Minibinder design against a Piloderma croceum protein-tyrosine-phosphatase

Target sequence: MDEDYFERRNLRIACTQKSSWEDFLPQASEILPRLYLSDMYTATNLITLSRLGITHVVSVVMDPWYRYPSDIQHMCLPIHDHPTSNIGDYLDSCIAWIRNALDKDENSRVMVHCMWGMSRSASVVIAYMMATQRMTLLKSLMYVKGKRRIVRPNRGFLGQLICYETKLNSRERLEGKVAVMAC

Starting binder sequence: MKLIDYFKGVELDESDRKFVEEISRKQEKEFQKLIKKYNLTPKEAKFIAQGLLKLFRYEKDFKEFFK

In silico complex, binder last:
Amino acid sequence: MDEDYFERRNLRIACTQKSSWEDFLPQASEILPRLYLSDMYTATNLITLSRLGITHVVSVVMDPWYRYPSDIQHMCLPIHDHPTSNIGDYLDSCIAWIRNALDKDENSRVMVHCMWGMSRSASVVIAYMMATQRMTLLKSLMYVKGKRRIVRPNRGFLGQLICYETKLNSRERLEGKVAVMAC
Amino acid sequence: MKLIDYFKGVELDESDRKFVEEISRKQEKEFQKLIKKYNLTPKEAKFIAQGLLKLFRYEKDFKEFFK
């Protein structure tokens, strides 16, 4: 059996699950403790950010026009929501930035957003899940969709997330070899 | 403000236009109930309406990606 075929089929099934009108309400979704996924309306509402205690924002939009107060750390990934856009090359640096924020200070709270919180920002959070929780792409996608129903990376981003999963698995295998050799 | 009005100025291909017309005809009451229930501003209502179109476009694309 072709494992890649079954994973791709299951990813398609996950991405075609139904959504309701209420799933598109401007809102922040807490995916992991202190890590949020949202739309742009929520992410540019300073009252909401203050209420949630957000200290760090990742904006995954091509033309980030909004500027945050100096007490909010801001990373911008200039990416269109299009299958040909390159998100994969940004994943390691973006995940490291998020991880550093959350690890250095237990009071840090990170929001990752794009326009709708469906595809671009969702892809970043799914990749973060894979890298930090040692979860497969399918499990990570399903977990994030369970917290935010509208999550649906575009087909190009899904392909890049598959590549990223392979990259992470290769790192884990090599790290295991180094540990064994040191013993 | 009716559901179809939130798509004014949006570029729609033939399948998009059919989708927008269908949801505008069939789901107007549910959409208005949502606006009232959550006291949505026109910008929030527009965001939600256009979000469904984005989902429709993605579902069309996914049919071709996964055999």

None of these binders was made or assayed, and all structures and effects on binding are computed predictions.

1. The first variant added L40F and F47H to the starting binder, the initial reference (the best design so far). Loop residue L40 had touched target L25, while F47, in helix 3, had lain against target P26, D39, Y41, M115 and W116. The pair was expected to reduce affinity, and the reference stayed. F40 reached P26 as well, but H47 lost P26 and D39 while gaining a backbone hydrogen bond to W116. Binder Y38 also lost its hydrogen bond to target E22. A smaller, more polar ring may have covered this largely hydrophobic patch less well, though neither mutation was tested alone.

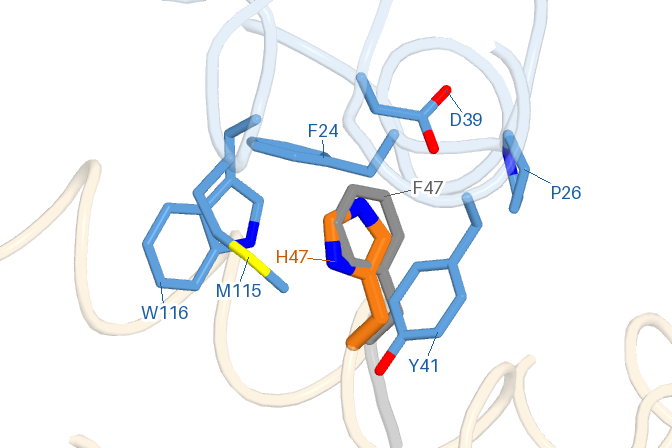
F47H near target P26, Y41, M115 and W116, with the old side chain in gray, the new one in orange and target residues in blue. Each close-up shows one of several predicted models, with close polar atoms joined by dashes; the text counts only contacts that most of the models share.

2. L34R replaced a helix 2 leucine that had rested on target W21 and E22. This mutation was expected to reduce affinity sharply and was dropped. No reliable bound structure emerged. Although arginine could in principle pair with E22, nonpolar packing around W21 probably mattered more.

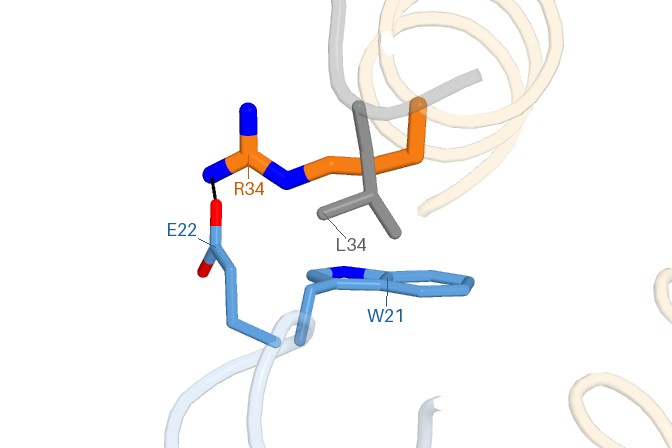
L34R beside target W21 and E22.

3. G51W put the largest side chain on helix 3, where glycine had only grazed target F24 and W116. A large reduction in affinity was expected, so glycine stayed. The variant could not be placed on the target with confidence. The helix probably ran too close to the target here to leave room for an indole ring.

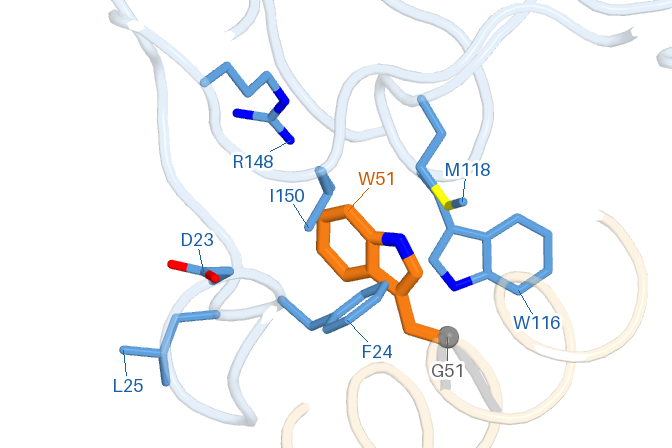
G51W laid onto the reference pose, near target F24, W116 and M118.

4. F47K and E59Y were combined in helix 3. F47 had covered the target patch around P26, Y41 and W116, whereas E59 had scarcely reached target T16 and R152. Together they were expected to reduce affinity greatly, and neither was kept. The binding mode was left uncertain. Exchanging a well-packed ring for a charged chain was the likelier cause, in line with variant 1, but E59Y may have contributed.

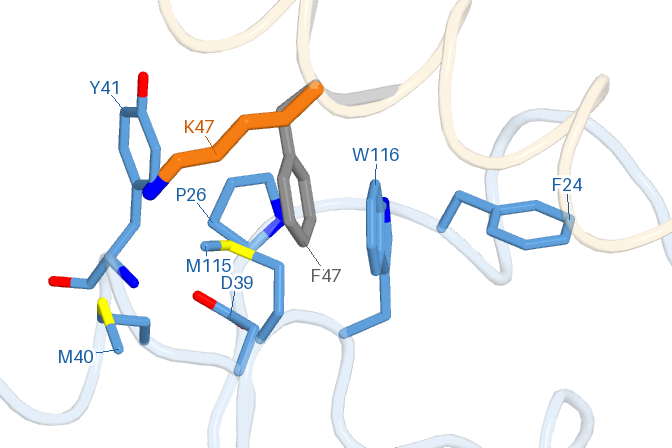
F47K laid onto the reference pose, among target P26, D39, Y41, M115 and W116.

5. I48V and F62Y each made a small change to helix 3. I48 had contacted target W21, F24, L25 and P26, and F62 had contacted target C15, R152, R155 and L158. The variant was expected to enhance affinity greatly and became the reference. V48 retained all of those partners but P26. Y62 stayed against C15 and L158 and formed a hydrogen bond to the backbone of target P153, while binder E59 settled against target T16. The added hydroxyl may have anchored the ring, and the shorter valine may have eased a tight fit; their shares could not be separated.

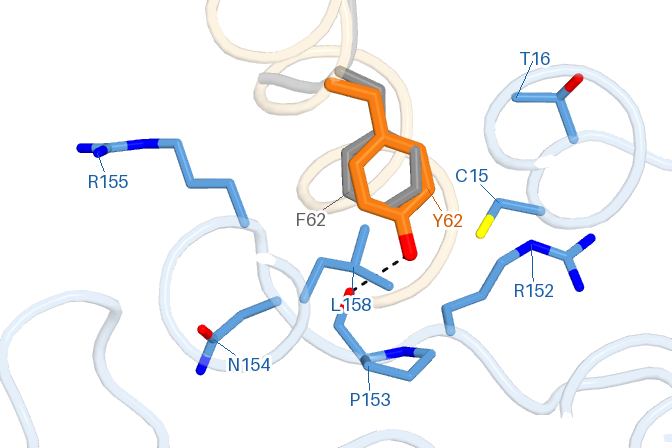
F62Y with target C15, R152, P153, R155 and L158.

6. D61W exchanged a helix 3 aspartate that had formed a salt bridge with target R155. The expected effect was reduced affinity, and D61 was retained. The tryptophan lay against target R155 and P83, but could not replace the charge pairing. The extra packing apparently did not make up for that loss.

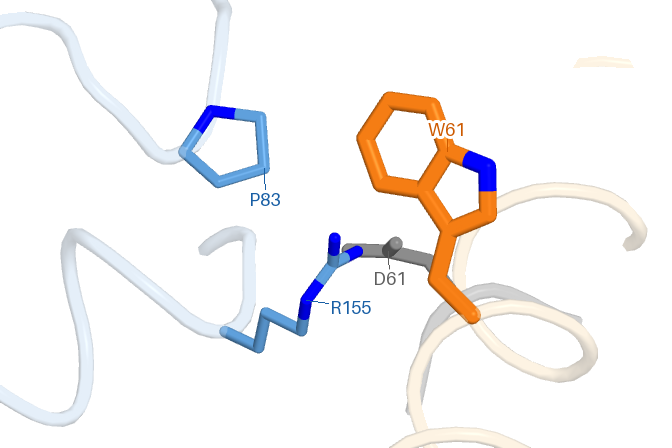
D61W next to target P83 and R155.

7. G51M and E59Q came next. G51 had only brushed target F24, W116 and M118, while in the new reference E59 touched target T16 and paired with R152. This combination was expected to reduce affinity and was set aside. M51 packed against F24, W116, M118 and I150, but binder L3 lost target W21 and binder F47 lost target M115. The neutral Q59 gave up the salt bridge. Either that loss or crowding at position 51, as suspected in variant 3, could have been responsible.

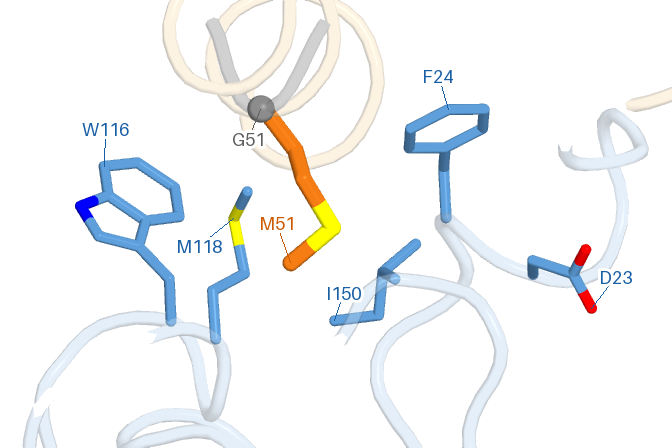
G51M among target F24, W116, M118 and I150.

8. L52M and L55E altered neighboring turns of helix 3. L52 had sat on target W21 and F24, and L55 on target F24, M118 and R152. The two were expected to enhance affinity, and both entered the reference. M52 kept the same partners. E55 left M118 but still touched F24, and added a hydrogen bond to target S19 and a salt bridge with R152. Glutamate plausibly suited this boundary between nonpolar and polar surface, packing with its methylenes and bonding through its carboxylate, although it was never tested without L52M.

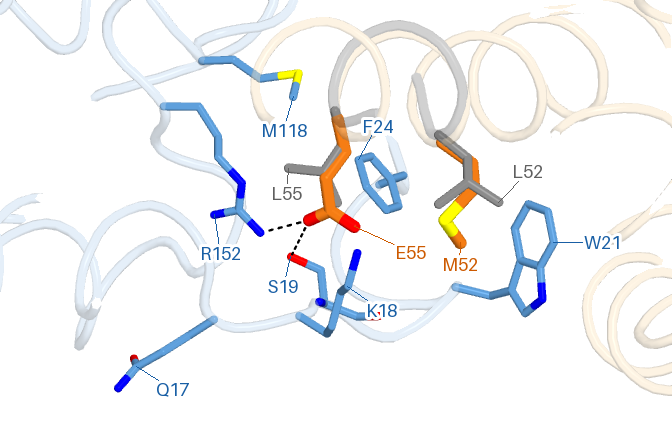
L55E and L52M with target S19, W21, F24 and R152.

9. F66D changed a residue in the binder's C-terminal tail that had leaned on target R8, L11, R12 and L158, with a backbone hydrogen bond to R12. Affinity was expected to stay about the same, so the reference stood. D66 gave up those contacts for a salt bridge with R12, and binder E55 gained some packing on target K18 and S19. Charge pairing seemed a roughly even trade for aromatic packing at this arginine-rich site.

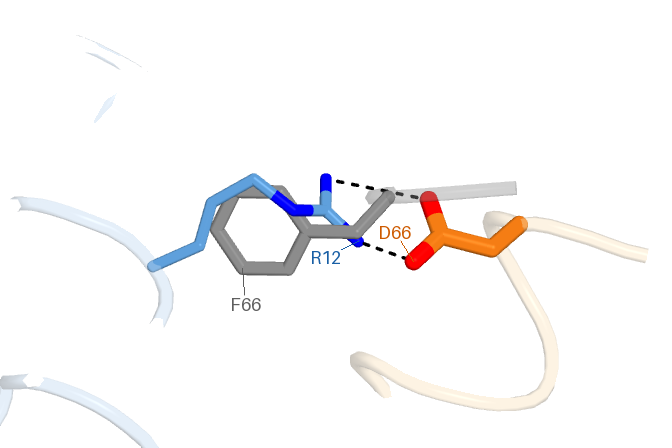
F66D near target R12, with the old binder laid onto the new pose.

10. E44I replaced a glutamate early in helix 3 that had no consistent target contact in the reference. An enhancement of affinity was expected, and the mutation was carried forward. I44 packed against target P26 and Y41, and neighboring binder residue F47 gained a backbone hydrogen bond to target W116. That bond had also appeared in variants 6 and 9 without an overall benefit, so the likelier reason was the branched hydrocarbon covering the proline and tyrosine rings.

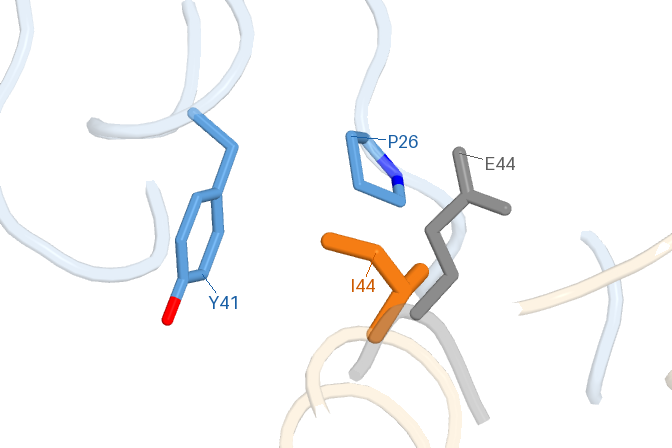
E44I beside target P26 and Y41.

11. Q50H and F56Y were both in helix 3, where Q50 had just skimmed target W116 and F56 had made no lasting target contact. Little change in affinity was expected, and neither was adopted. H50 remained marginal to W116, and Y56 found no steady partner. Both positions probably lay too far outside the interface for these mutations to matter.

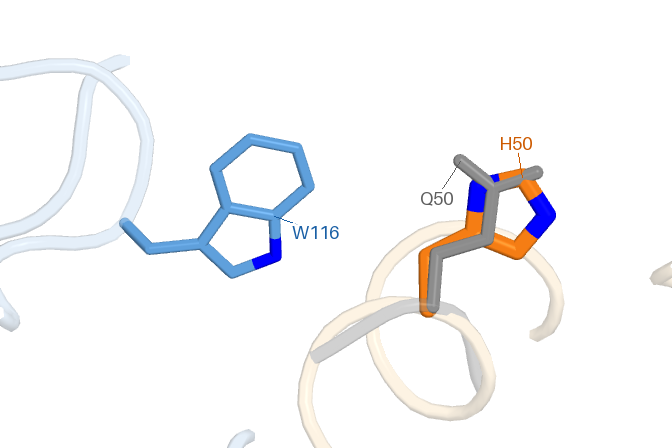
Q50H near target W116.

12. K54R was paired with F65A. Binder K54 had formed a salt bridge with target D81 while lying along W116 and M118, and F65 had touched target R155. The variant was expected to leave affinity essentially unchanged and did not replace the reference. R54 preserved the lysine's contacts but came near the like charge of target R120. A65 still touched R155, suggesting that a ring was not essential there.

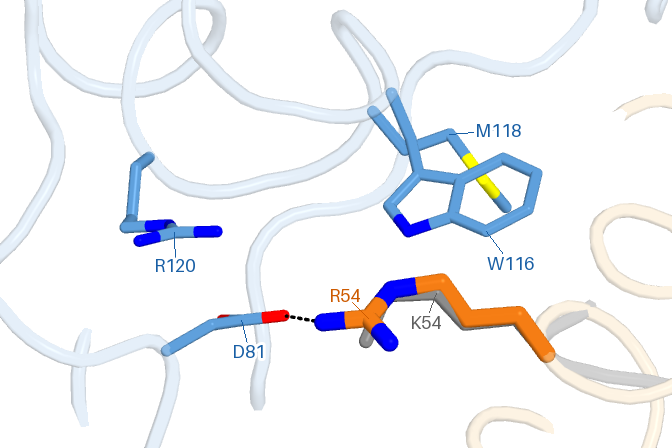
K54R with target D81, W116, M118 and R120.

13. K54R was then tried alone, again replacing the lysine that contacted target D81, W116 and M118. No appreciable change in affinity was expected, and lysine stayed. Arginine reproduced the salt bridge and packing, this time without the close approach to R120. Either long, positive side chain seemed to serve, and comparison with variant 12 implied that F65A had little effect.

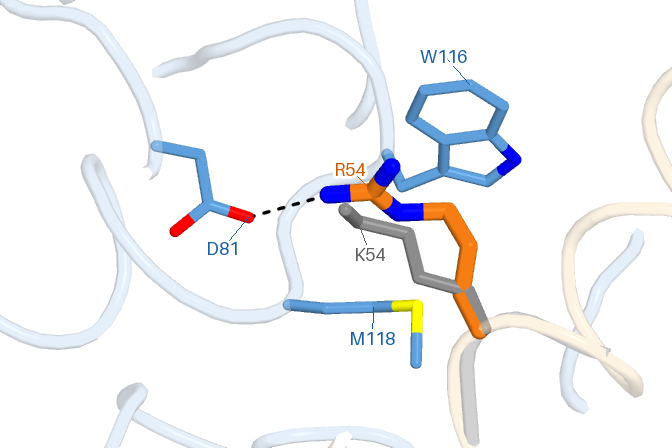
K54R with target D81, W116 and M118.

14. K43Q and V48F changed the first part of helix 3. K43 had rested on target Y41, and V48 on target W21, F24 and L25. Affinity was expected to be greatly reduced, and both mutations were discarded. Q43 added a hydrogen bond to Y41, but F48 lost L25. Binder L3 also came away from target W21, and binder L34 from target E22 and L25. The bulky ring probably disturbed the packing around W21, consistent with the preference for valine suggested by variant 5, though a role for K43Q could not be excluded.

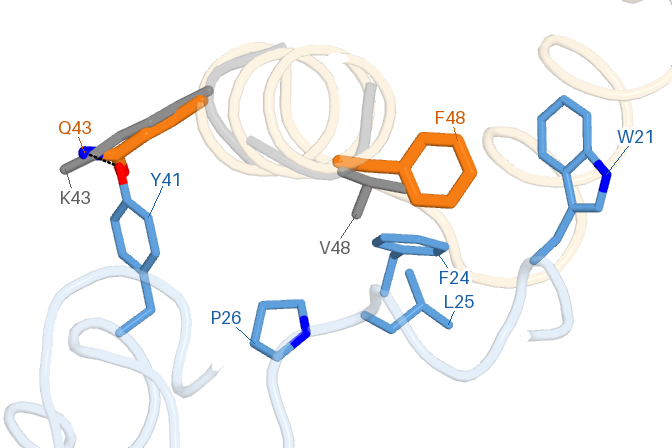
V48F and K43Q with target W21, F24, L25 and Y41.

15. L3F and Y58L involved helices 1 and 3. L3 had touched target W21, while Y58 had hydrogen-bonded to target D81 and packed against it and M118, S119, R152 and N154. The expected affinity was similar to that of the reference, which remained in place. F3 still touched W21, whereas L58 retained only R152 and N154. The contacts did not explain why losing so much at position 58 cost so little.

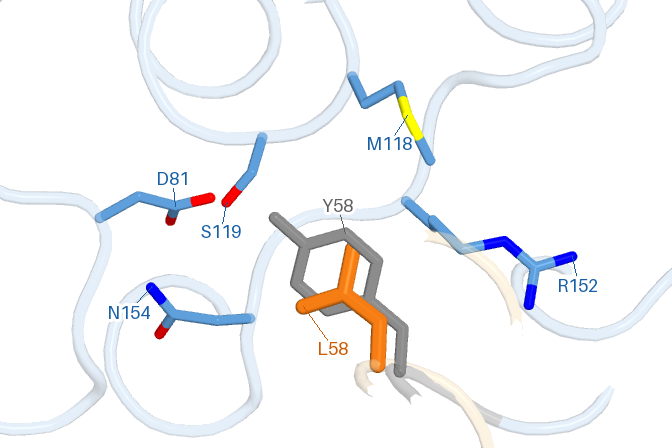
Y58L among target D81, M118, S119, R152 and N154.

16. E30N and M52I changed residues in helices 2 and 3 that had both packed on target W21, with M52 also touching target F24. They were expected to make little difference to affinity and were not kept. N30 hardly reached W21, while I52 preserved both partners. Binder Q27 lost its hydrogen bond to W21, and binder L34 lost W21 and L25, with no evident penalty. Position 52 appeared to tolerate different medium-sized hydrophobic side chains.

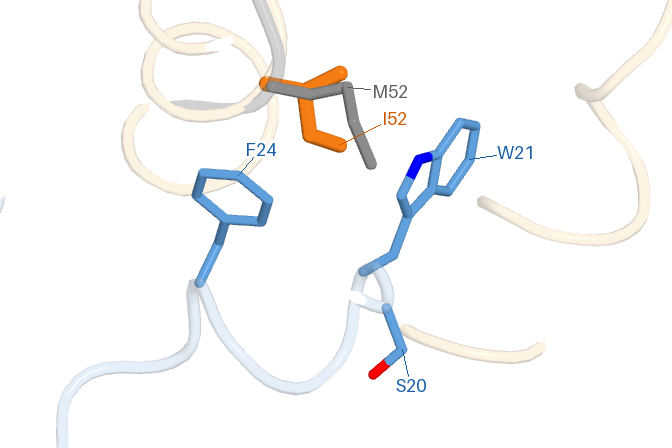
M52I beside target W21 and F24.

The best design was variant 10, carrying E44I, I48V, L52M, L55E and F62Y. It had a confidently modelled interface and was expected to bind far more tightly than the starting binder.

Final binder sequence: MKLIDYFKGVELDESDRKFVEEISRKQEKEFQKLIKKYNLTPKIAKFVAQGMLKEFRYEKDYKEFFK

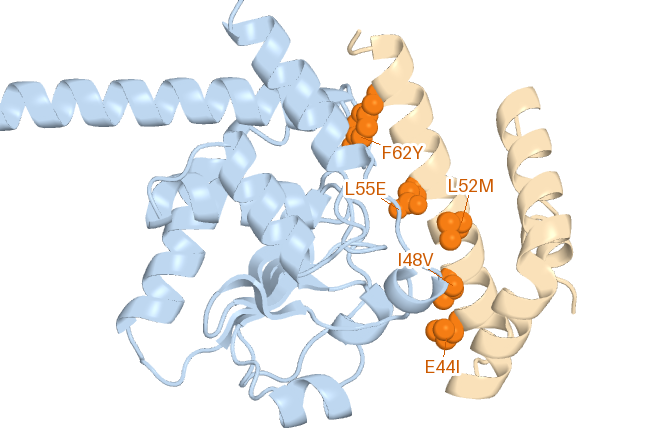
The final complex, with the target in pale blue, the binder in pale orange and side chains that differ from the start as orange spheres.

The predictions favored close hydrophobic packing around target W21, F24 and L25, supplied by binder F31, L34, a compact V48 and a medium-sized aliphatic residue at 52. On the adjoining patch, they favored isoleucine at 44 against target P26 and Y41, phenylalanine at 47 reaching toward W116, and glycine at 51. Further along helix 3, the preferred designs matched the target's polar groups: lysine or arginine at 54 for D81, glutamate at 55 for S19 and R152, aspartate at 61 for R155, and tyrosine at 62 for the P153 backbone. The evidence for positions 47, 48, 55 and 62 came only from paired mutations.

The predictions argued against a positive charge at binder position 34, bulk at 51 and trading the D61 salt bridge for packing. Less certainly, they also disfavored polar residues at 47, an aromatic ring at 48 and removing the acid at 59. The mutations tried at 3, 30, 50, 56, 58, 65 and 66 appeared tolerated, without a predicted gain in affinity.